# A Minibinder Interface on Ribosomal Protein uS5

An arginine on a loop marks one side of the site studied here, on small ribosomal subunit protein uS5 from Vesicomyosocius okutanii subsp. Calyptogena okutanii. The rest of the site is a strand of mixed charged and nonpolar residues, together with neighbouring helices. All structures and binding effects described below came from computation, and none was measured.

Target sequence: MAGYKENNNIDNNYIEKLVNIRRVVKVVKGGRIFGFSALVVVGDGNGKVGYGTGKAREVPVAIQKAMDKARKAMKNVPLVNGTLHYSIISNVGAAKVYMQPASEGTGVIAGGPMRSVLEAVGVHNILAKCNGTRNPISVVRATVEGLTSMLSPQLVATKRGMTVDQITGEE

Starting minibinder, 63 residues: DFLKKHEFSKEEKEIILERLIERGDEISYMIENGIPISDEIDEEHQYVLDLILHFIRKLKEDQ

Backbone model:
């Protein structure tokens, strides 16, 4: 094995969540190959989040591959005060995700895969539910898609060629 | 939380990690196949996954 240690100092500021681990079987000529698939969510706790999967014969390797992919896939989410700007409905595949902003003190009310995404991105107060499927990759995909599609006053102002004050009615 | 704070030998960590992986895979199998799981099992799943990552990191530090 390559004996180098990962650059732990680079990873100290990330929130990393293992969302799923499962055995996988690949059918090849001559039989079956066994391994693992890992689903990981990575975020900075401050509006950036990504996810990824990795496959390998050994769980630690599968997780590292998933971590590398998740870090490369990080996207910005426009949060306000540790929560959403407004309620979101996101339908991706069979996953139907509903997320609602919540006041301070509520905490993160969500199922496991959604909770991992929300904690990694830095949401502290939210009500969230996923219906239609419990498959964790589908749930994570729908959650991230919903979060990254959210509009903020700043984003609206940019798209319309206006200042934030013009959008909110302040001069 | 006890499992994160207790000092284990390398061999004990490896055995614990193997059992955690087995449990995580078992719960994942139930979810993938539409078998209903209780709120307690759902919470256990999150805890098991967190511990898997914890013990992988601890074993990496011992190298």
């Amino acid at each position: 094995m390559a004996g180098y240690k990962e650059n732990n100092n680079i990873d100290n500021n990330y929130i990393e969540k293992l969302v799923n681990i499962r055995r996988v079987v690949k059918v090849v000529k001559g039989g079956r190959i066994f391994g693992f698939s890992a689903l990981v969510v990575v975020g900075d706790g401050n509006g950036k989040v990504g996810y990824g999967t990795g496959k390998a014969r050994e769980v630690p390797v599968a997780i590292q591959k998933a971590m590398d992919k998740a870090r490369k896939a990080m996207k910005n989410v426009p949060l306000v005060n540790g929560t959403l700007h407004y309620s979101i409905i996101s339908n991706v595949g069979a996953a139907k995700v509903y997320m609602q902003p919540a006041s301070e003190g509520t905490g993160v009310i969500a199922g496991g895969p959604m909770r991992s995404v929300l904690e990694a991105v830095g949401v502290h107060n939210i009500l969230a539910k996923c219906n239609g499927t419990r498959n964790p990759i589908s749930v994570v995909r729908a959650t991230v898609e919903g979060l990254t599609s959210m509009l903020s006053p700043q984003l609206v102002a940019t798209k319309r060629g206006m200042t934030v004050d013009q959008i909110t009615g302040e001069e | 939380d006890f499992l994160k704070k207790h000092e284990f030998s390398k061999e004990e960590k490896e055995i614990i990690l193997e059992r955690l992986i087995e449990r995580g895979d078992e719960i994942s199998y139930m979810i993938e196949n539409g078998i209903p799981i209780s709120d307690e099992i759902d919470e256990e799943h999150q805890y098991v996954l967190d511990l898997i990552l914890h013990f992988i990191r601890k074993l990496k530090e011992d190298q």

In the starting model, binder helix 1 lay near target N20 to R23, and helix 2 ran past target E16 to I21 and the adjoining helices. Binder I31, I37 and D42 gathered around the loop arginine, target R134. All mutations were in the binder, and each variant was built on and compared with the best design so far, the incumbent.

## Helix 2 from E16 to G112

Taken together, E22->D/R57->H appeared binding-neutral in the prediction, and the starting design remained the incumbent. Binder R57 had formed a salt bridge with target E16, which the shorter, mostly uncharged histidine did not keep. Binder D22 gained a salt bridge with target R23, where the glutamate had made no lasting contact. One ion pair may have offset the other.

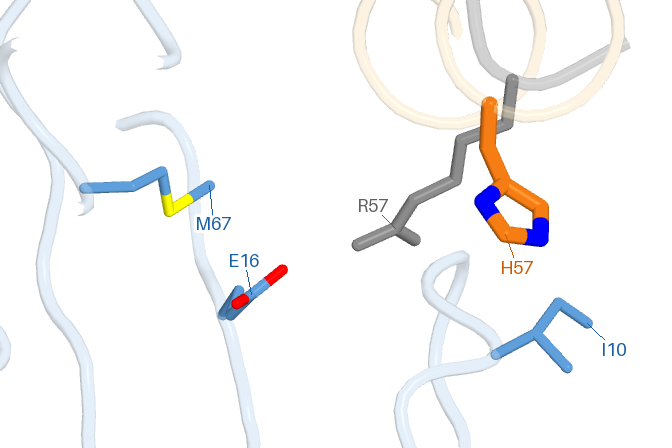
R57->H near target I10, E16 and M67, with the old side chain in gray, the new one in orange and target residues in blue. The close-ups each come from a single predicted structure, whose polar contacts are dashed; the description keeps to bonds found in a majority of the models.

Model output for Q46->F showed greatly impaired binding. The glutamine had rested against target G112, and with phenylalanine the model could not place the binder reliably. A rigid ring had replaced a flexible amide, but without a dependable structure the cause remained unclear.

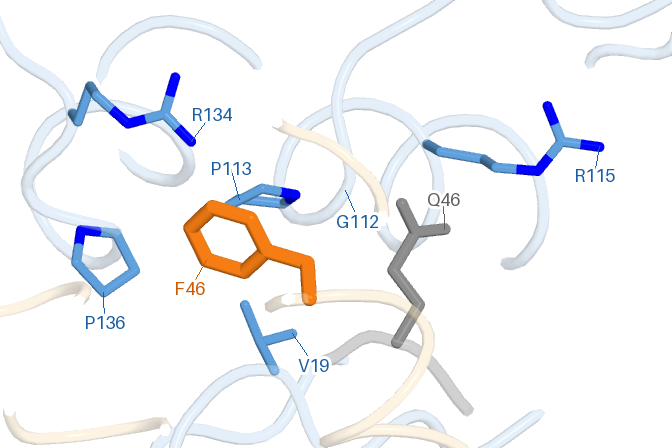
Q46->F laid onto the earlier design's pose, near target G112, P113 and R115.

The predicted effect of E32->K/I37->K/R57->K/K60->A was to weaken binding severely, leaving the binding mode unresolved. Binder E32 had grazed target R22, and I37 had leaned on target R134, so lysines there may have met repulsion. The variant also altered the partner of target E16 and removed a slight contact with target Q64, and no mutation could be singled out.

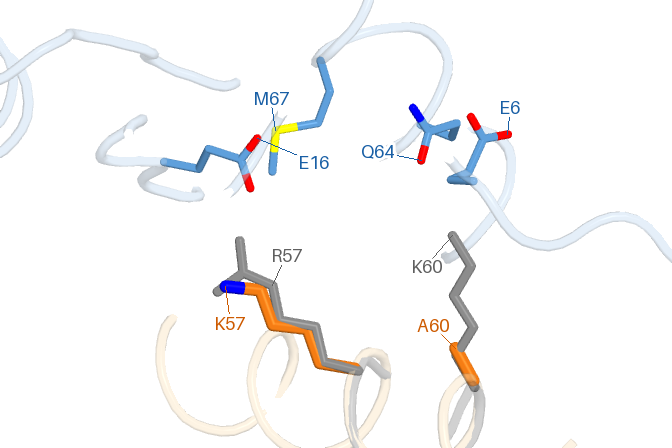
R57->K and K60->A laid onto the earlier design's pose, near target E16, Q64 and M67.

Computed binding strength for L49->R was far lower than for the incumbent. The leucine had covered target L18, V19, N20 and I21. Arginine reached only L18 and V19, adding hydrogen bonds to their backbone. Binder L53 gained target L18 and I63, but binder I31 and I37 lost target R134, and Q46 lost target G112. A long, charged side chain on this largely nonpolar patch seemed to have shifted the whole binder.

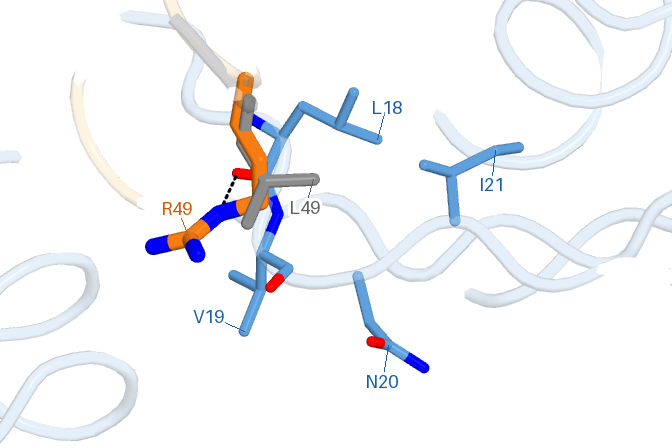
L49->R against target L18, V19, N20 and I21.

## Around R134 and R22

Taken on its own, I37->V was predicted to favor binding, and this variant became the incumbent. The isoleucine, in the loop between the binder's helices, had lain against target R134, whereas valine, one carbon smaller, only brushed it. The reduced contact did not explain the gain, although a smaller residue may have let the loop settle more easily.

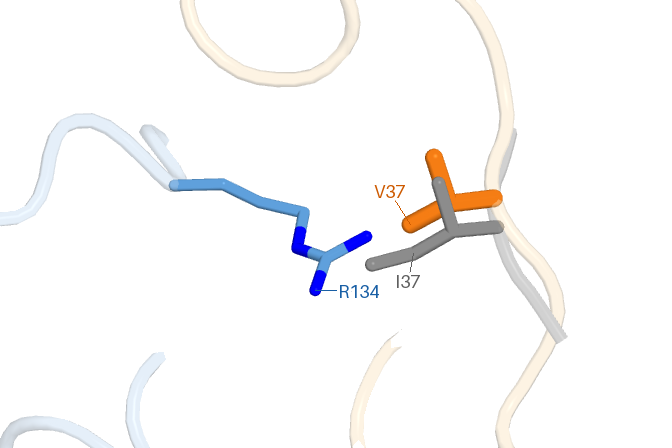
I37->V beside target R134.

For E32->G, the model indicated a large loss of binding and gave no trustworthy arrangement of the complex. In the new incumbent, binder E32 lay along target R22 and formed a salt bridge with it. Glycine removed that pairing and is also a poor helix former, so either effect could have contributed.

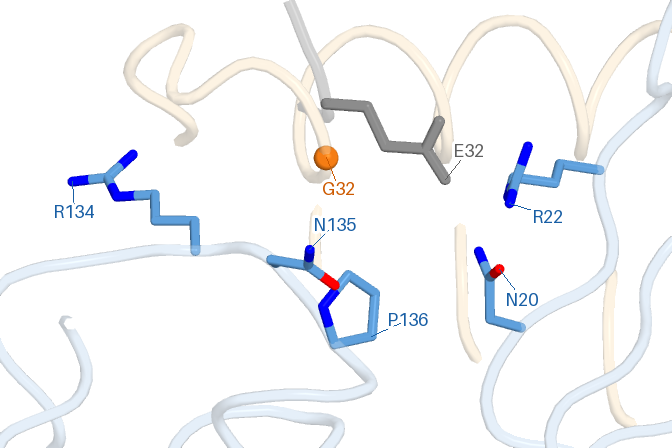
E32->G near target N20, R22 and R134.

V37->I/D42->L was predicted to leave binding about as it was, and the incumbent stayed. Binder position 37 touched target R134 only lightly with either residue. Leucine at 42 exchanged the aspartate's salt bridge to R134 for a glancing contact. That bridge therefore seemed dispensable here, perhaps because water competes well for exposed charges.

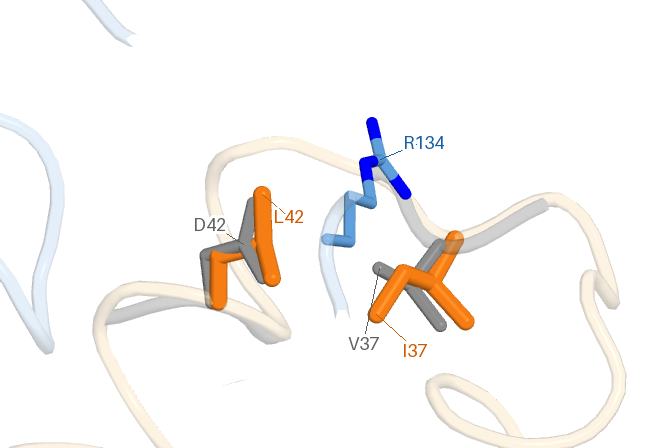
D42->L and V37->I beside target R134.

Predicted binding for I31->G/D42->K/H45->L/L53->M fell far below the incumbent's, and the binder's placement became uncertain. Binder I31 and D42 had both engaged target R134, H45 had skimmed target V19 and N20, and L53 had met target M67. Removing the isoleucine side chain while placing a positive charge near R134 was a plausible cause, though not one this variant could isolate.

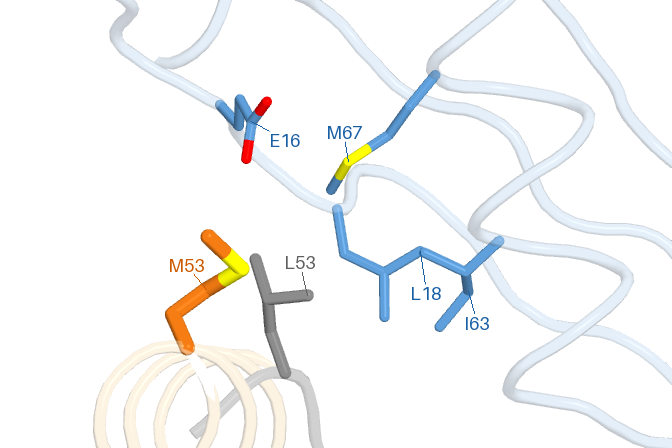
L53->M laid onto the earlier design's pose, near target E16, L18, I63 and M67.

## The strand from E16 to R23 and its flanking helices

As a set, Q46->L/L49->M/L53->R/K60->L appeared strongly to disfavor binding in the model. Binder L46 and M49 kept their predecessors' contacts, L60 lost a faint one with target Q64, and H45 gained a hydrogen bond to target N20. Binder R53 abandoned target M67 to pair with target E16, while R57 lost its own bridge to E16 and D25 lost its packing against target R22. The new arginine may have displaced an existing ion pair at the cost of a hydrophobic contact.

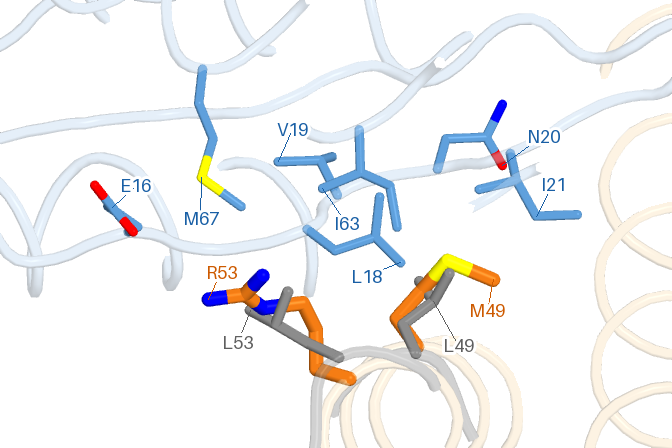
L49->M and L53->R near target E16, L18 to I21, I63 and M67.

Model output for D25->L/D42->L/Q46->E/I52->F showed impaired binding. Binder L25 spread over target I21, R22, R23 and F36, but lacked the aspartate's hydrogen bond to the R23 backbone, and binder I21 moved from target F36 to target I21. Binder F52 left target L18 for V59 and I63. Binder E46 formed a salt bridge with target R115, while L42 gave up the one with target R134. The new contacts apparently did not repay the losses.

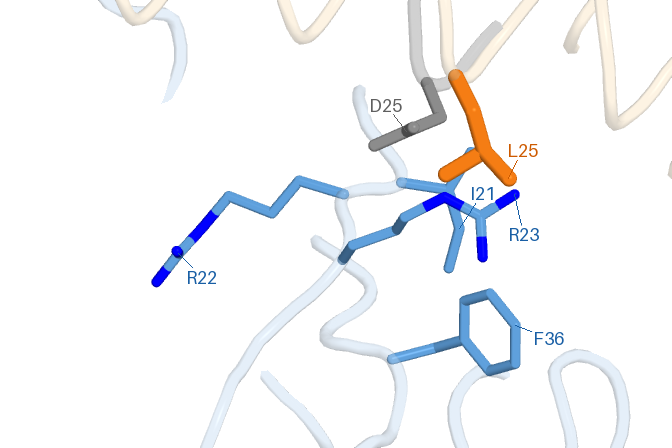
D25->L against target I21, R22, R23 and F36.

The expected effect of D25->E/H45->Y was to weaken binding. Binder E25 formed a salt bridge with target R23 and touched F36, but the backbone hydrogen bond was again lost. Binder Y45 hydrogen-bonded to target N20 and the I21 backbone, where histidine had hardly reached the strand. Aspartate's short reach may have mattered as well as its charge, though the tyrosine could also have been responsible.

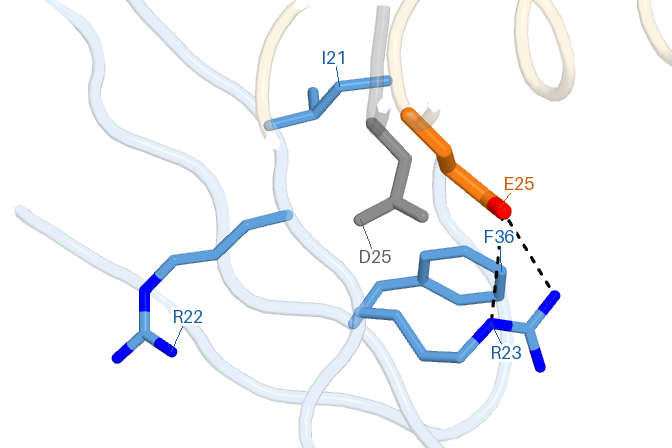
D25->E against target I21, R22, R23 and F36.

Modelled binding strength for I52->L was lower than for the incumbent. Both isomers rested on target L18, so the contacts did not account for the difference. Isoleucine branches closer to the backbone, and that shape may have fitted this hydrophobic surface better.

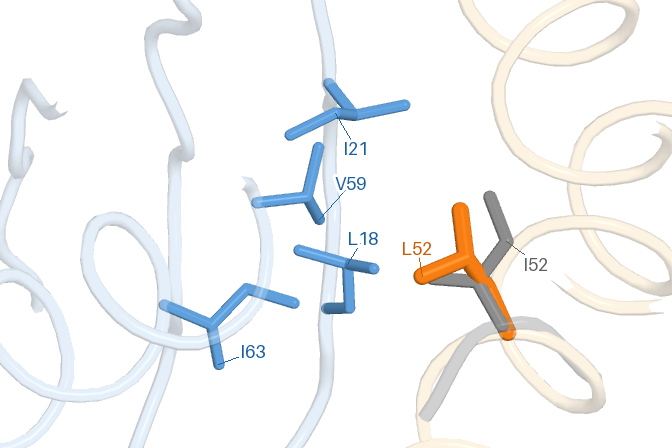
I52->L near target L18, I21, V59 and I63.

In combination, D25->E/D42->S/Q46->E/I56->E was predicted to disfavor binding heavily, and no reliable complex emerged. The original residues had contacted target R22 and R23, R134, G112 and P60, respectively. A carboxylate against the nonpolar proline ring could have been costly, but it came with other changes, including the glutamate at 25 seen in an earlier weaker variant.

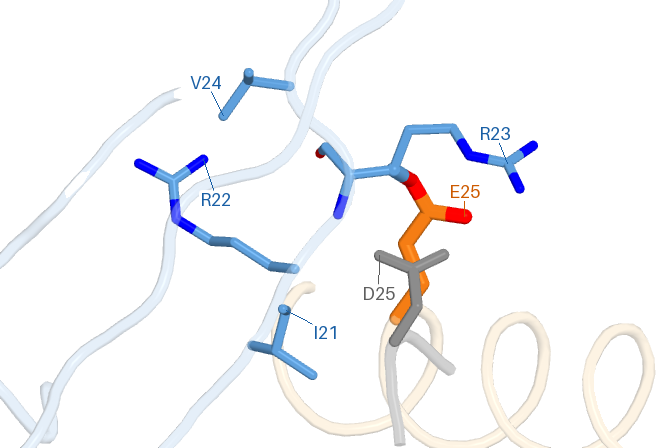
D25->E near target I21, R22, R23 and V24.

For R57->A, the model reported sharply impaired binding and could not settle on a docking geometry. Alanine could not maintain the salt bridge to target E16. The histidine variant had also lacked that bridge without a net penalty, so its larger side chain or its accompanying D22 may have supplied what this variant was missing.

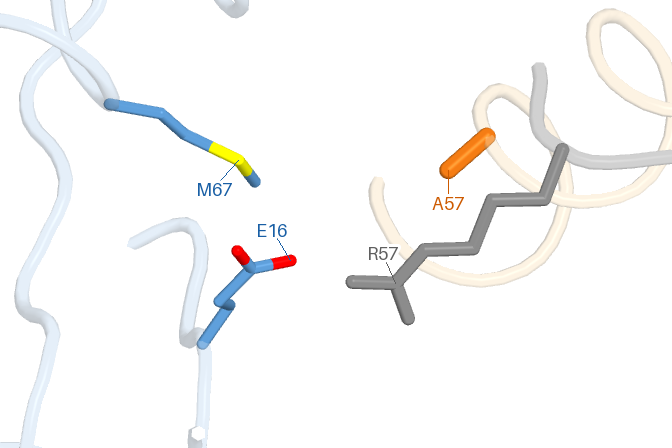
R57->A laid onto the earlier design's pose, near target E16 and M67.

V37->W/L49->W was computed to weaken binding greatly, leaving the binder without a well-defined position. Binder V37 had only grazed target R134, but L49 had fitted against the strand from target L18 to I21. Crowding by the large indole there was a reasonable inference, although the tryptophan in the loop was not tested separately.

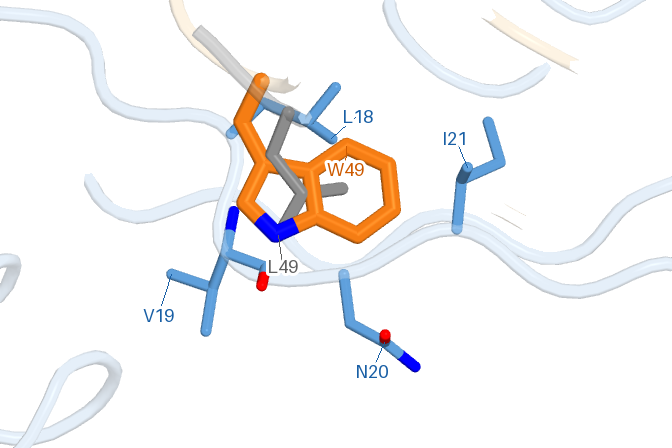
L49->W against target L18, V19, N20 and I21.

Expected binding for D25->R/E26->F/S28->E/Q46->D was much lower than for the incumbent, again with no dependable structure. Binder R25 brought a positive charge toward target R22 and R23, and E28 replaced a small serine hydrogen-bonded to target N20 and the I21 backbone. Repulsion and crowding were both plausible. The changes at 46, beside target G112, and at 26, which had no stable target contact, could not be excluded.

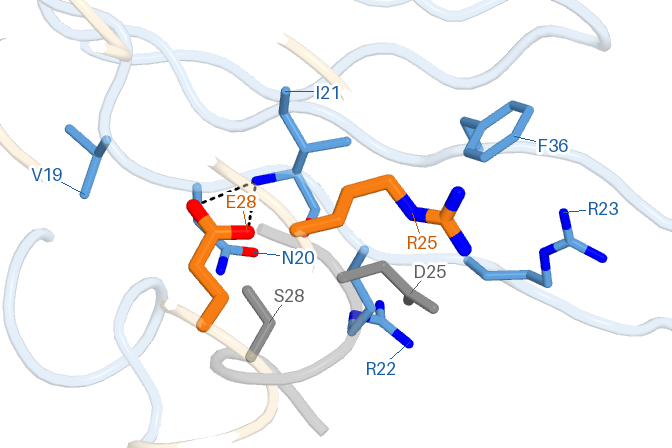
D25->R and S28->E along target V19 to R23, with F36 nearby.

By itself, L53->K was predicted to disfavor binding strongly, and the complex could not be modelled with confidence. The leucine had lain against target M67. As with the earlier arginine, a charged residue here seemed a poor substitute for that hydrophobic contact, despite the nearby target E16.

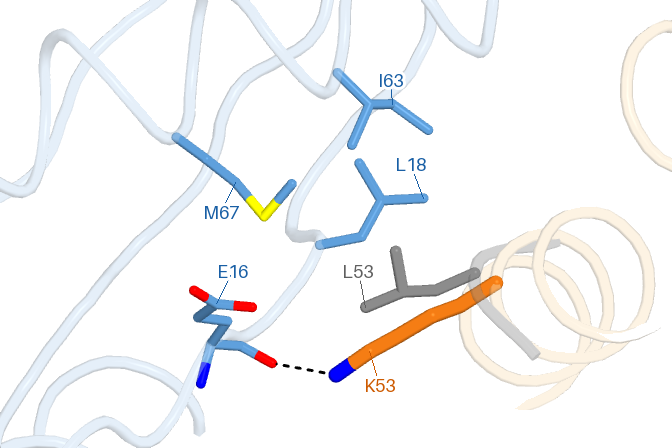
L53->K laid onto the earlier design's pose, near target E16, L18, I63 and M67.

## The surfaces beside N20 and R115

Model output for K4->Y/S28->G showed improved binding, and this variant replaced the incumbent, retaining V37. Binder position 4 made no persistent target contact with either residue. Glycine at 28 surrendered the serine's hydrogen bonds and only brushed target N20 and R22. However, binder D25 gained a salt bridge and a backbone hydrogen bond with R22, and binder Y29 came to rest on that arginine. Removing the serine side chain may have let helix 1 sit closer, although a contribution from Y4 remained possible.

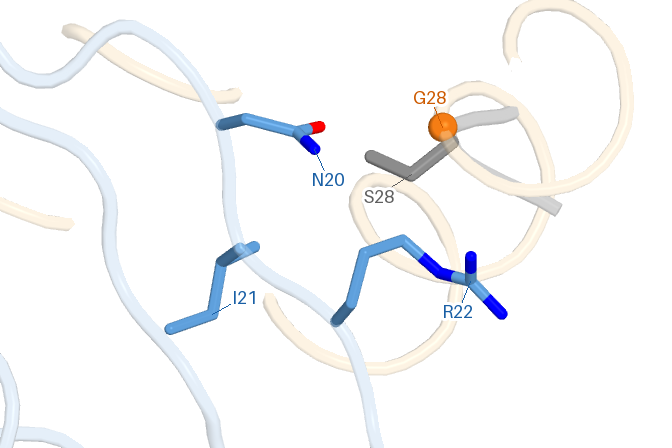
S28->G beside target N20, I21 and R22.

The predicted effect of K5->T/E7->N/Q46->F/I56->T was to strengthen binding, and all of these mutations were carried forward. Binder positions 5 and 7 stayed clear of the target, and T56 kept the isoleucine's contact with target P60. Binder F46 lay against target G112 and also R115, whose flat, charged group is a natural partner for an aromatic ring. Binder D25 gained a salt bridge with target R23. The same phenylalanine had fared very poorly in the starting design, so its effect apparently depended on the accompanying or intervening mutations.

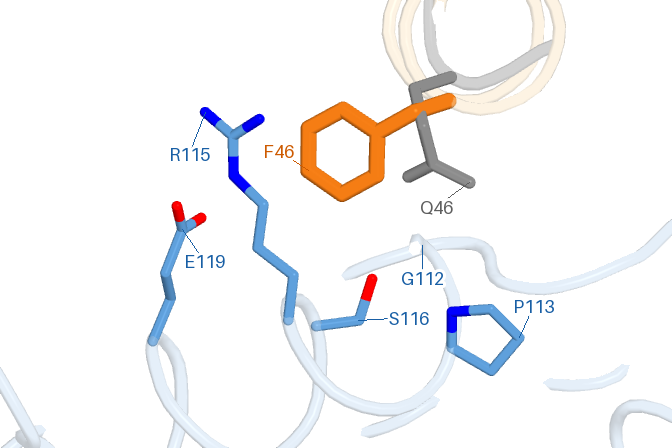
Q46->F near target G112, P113, R115, S116 and E119.

## What the target wants from a binder

That last variant was the best overall. It carried K4->Y/K5->T/E7->N/S28->G/I37->V/Q46->F/I56->T, had a confidently modelled interface, and was predicted to bind far better than the starting design.

Final sequence: DFLYTHNFSKEEKEIILERLIERGDEIGYMIENGIPVSDEIDEEHFYVLDLILHFTRKLKEDQ

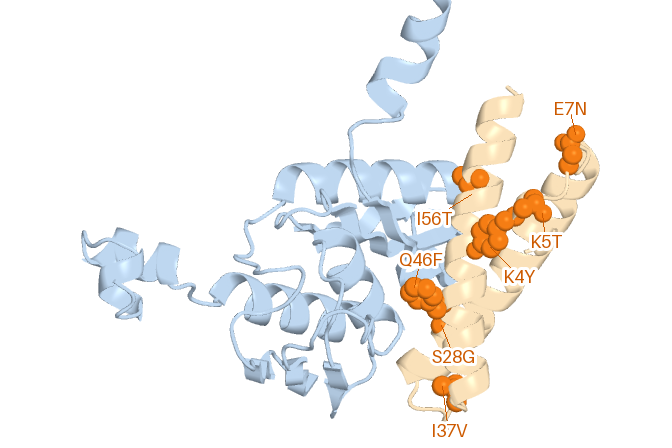
The final complex, with the target in pale blue, the binder in pale orange and side chains that differ from the start as orange spheres.

The predictions favored medium-sized aliphatic residues along helix 2: leucine at binder 49 over target L18 to I21, isoleucine at 52 on target L18, and leucine at 53 against target K17 and M67. Binder I21 provided further hydrophobic contact with target F36 and V59. Around this core they favored complementary charges, with binder D25 and E32 facing target R22, D25 also engaging target R23, and binder R57 facing target E16.

Small residues at binder 28 and 37 accompanied predicted gains, and phenylalanine at 46 and threonine at 56 were accommodated in the final context. Target R134 kept binder I31 and D42 as partners, although its salt bridge appeared replaceable. The predictions argued against positive charge at binder 49 or 53, leucine at 52, and stripping the side chain from 32 or 57. Less directly, they disfavored replacing D25, placing tryptophan at 49, or setting basic residues opposite the target's arginines.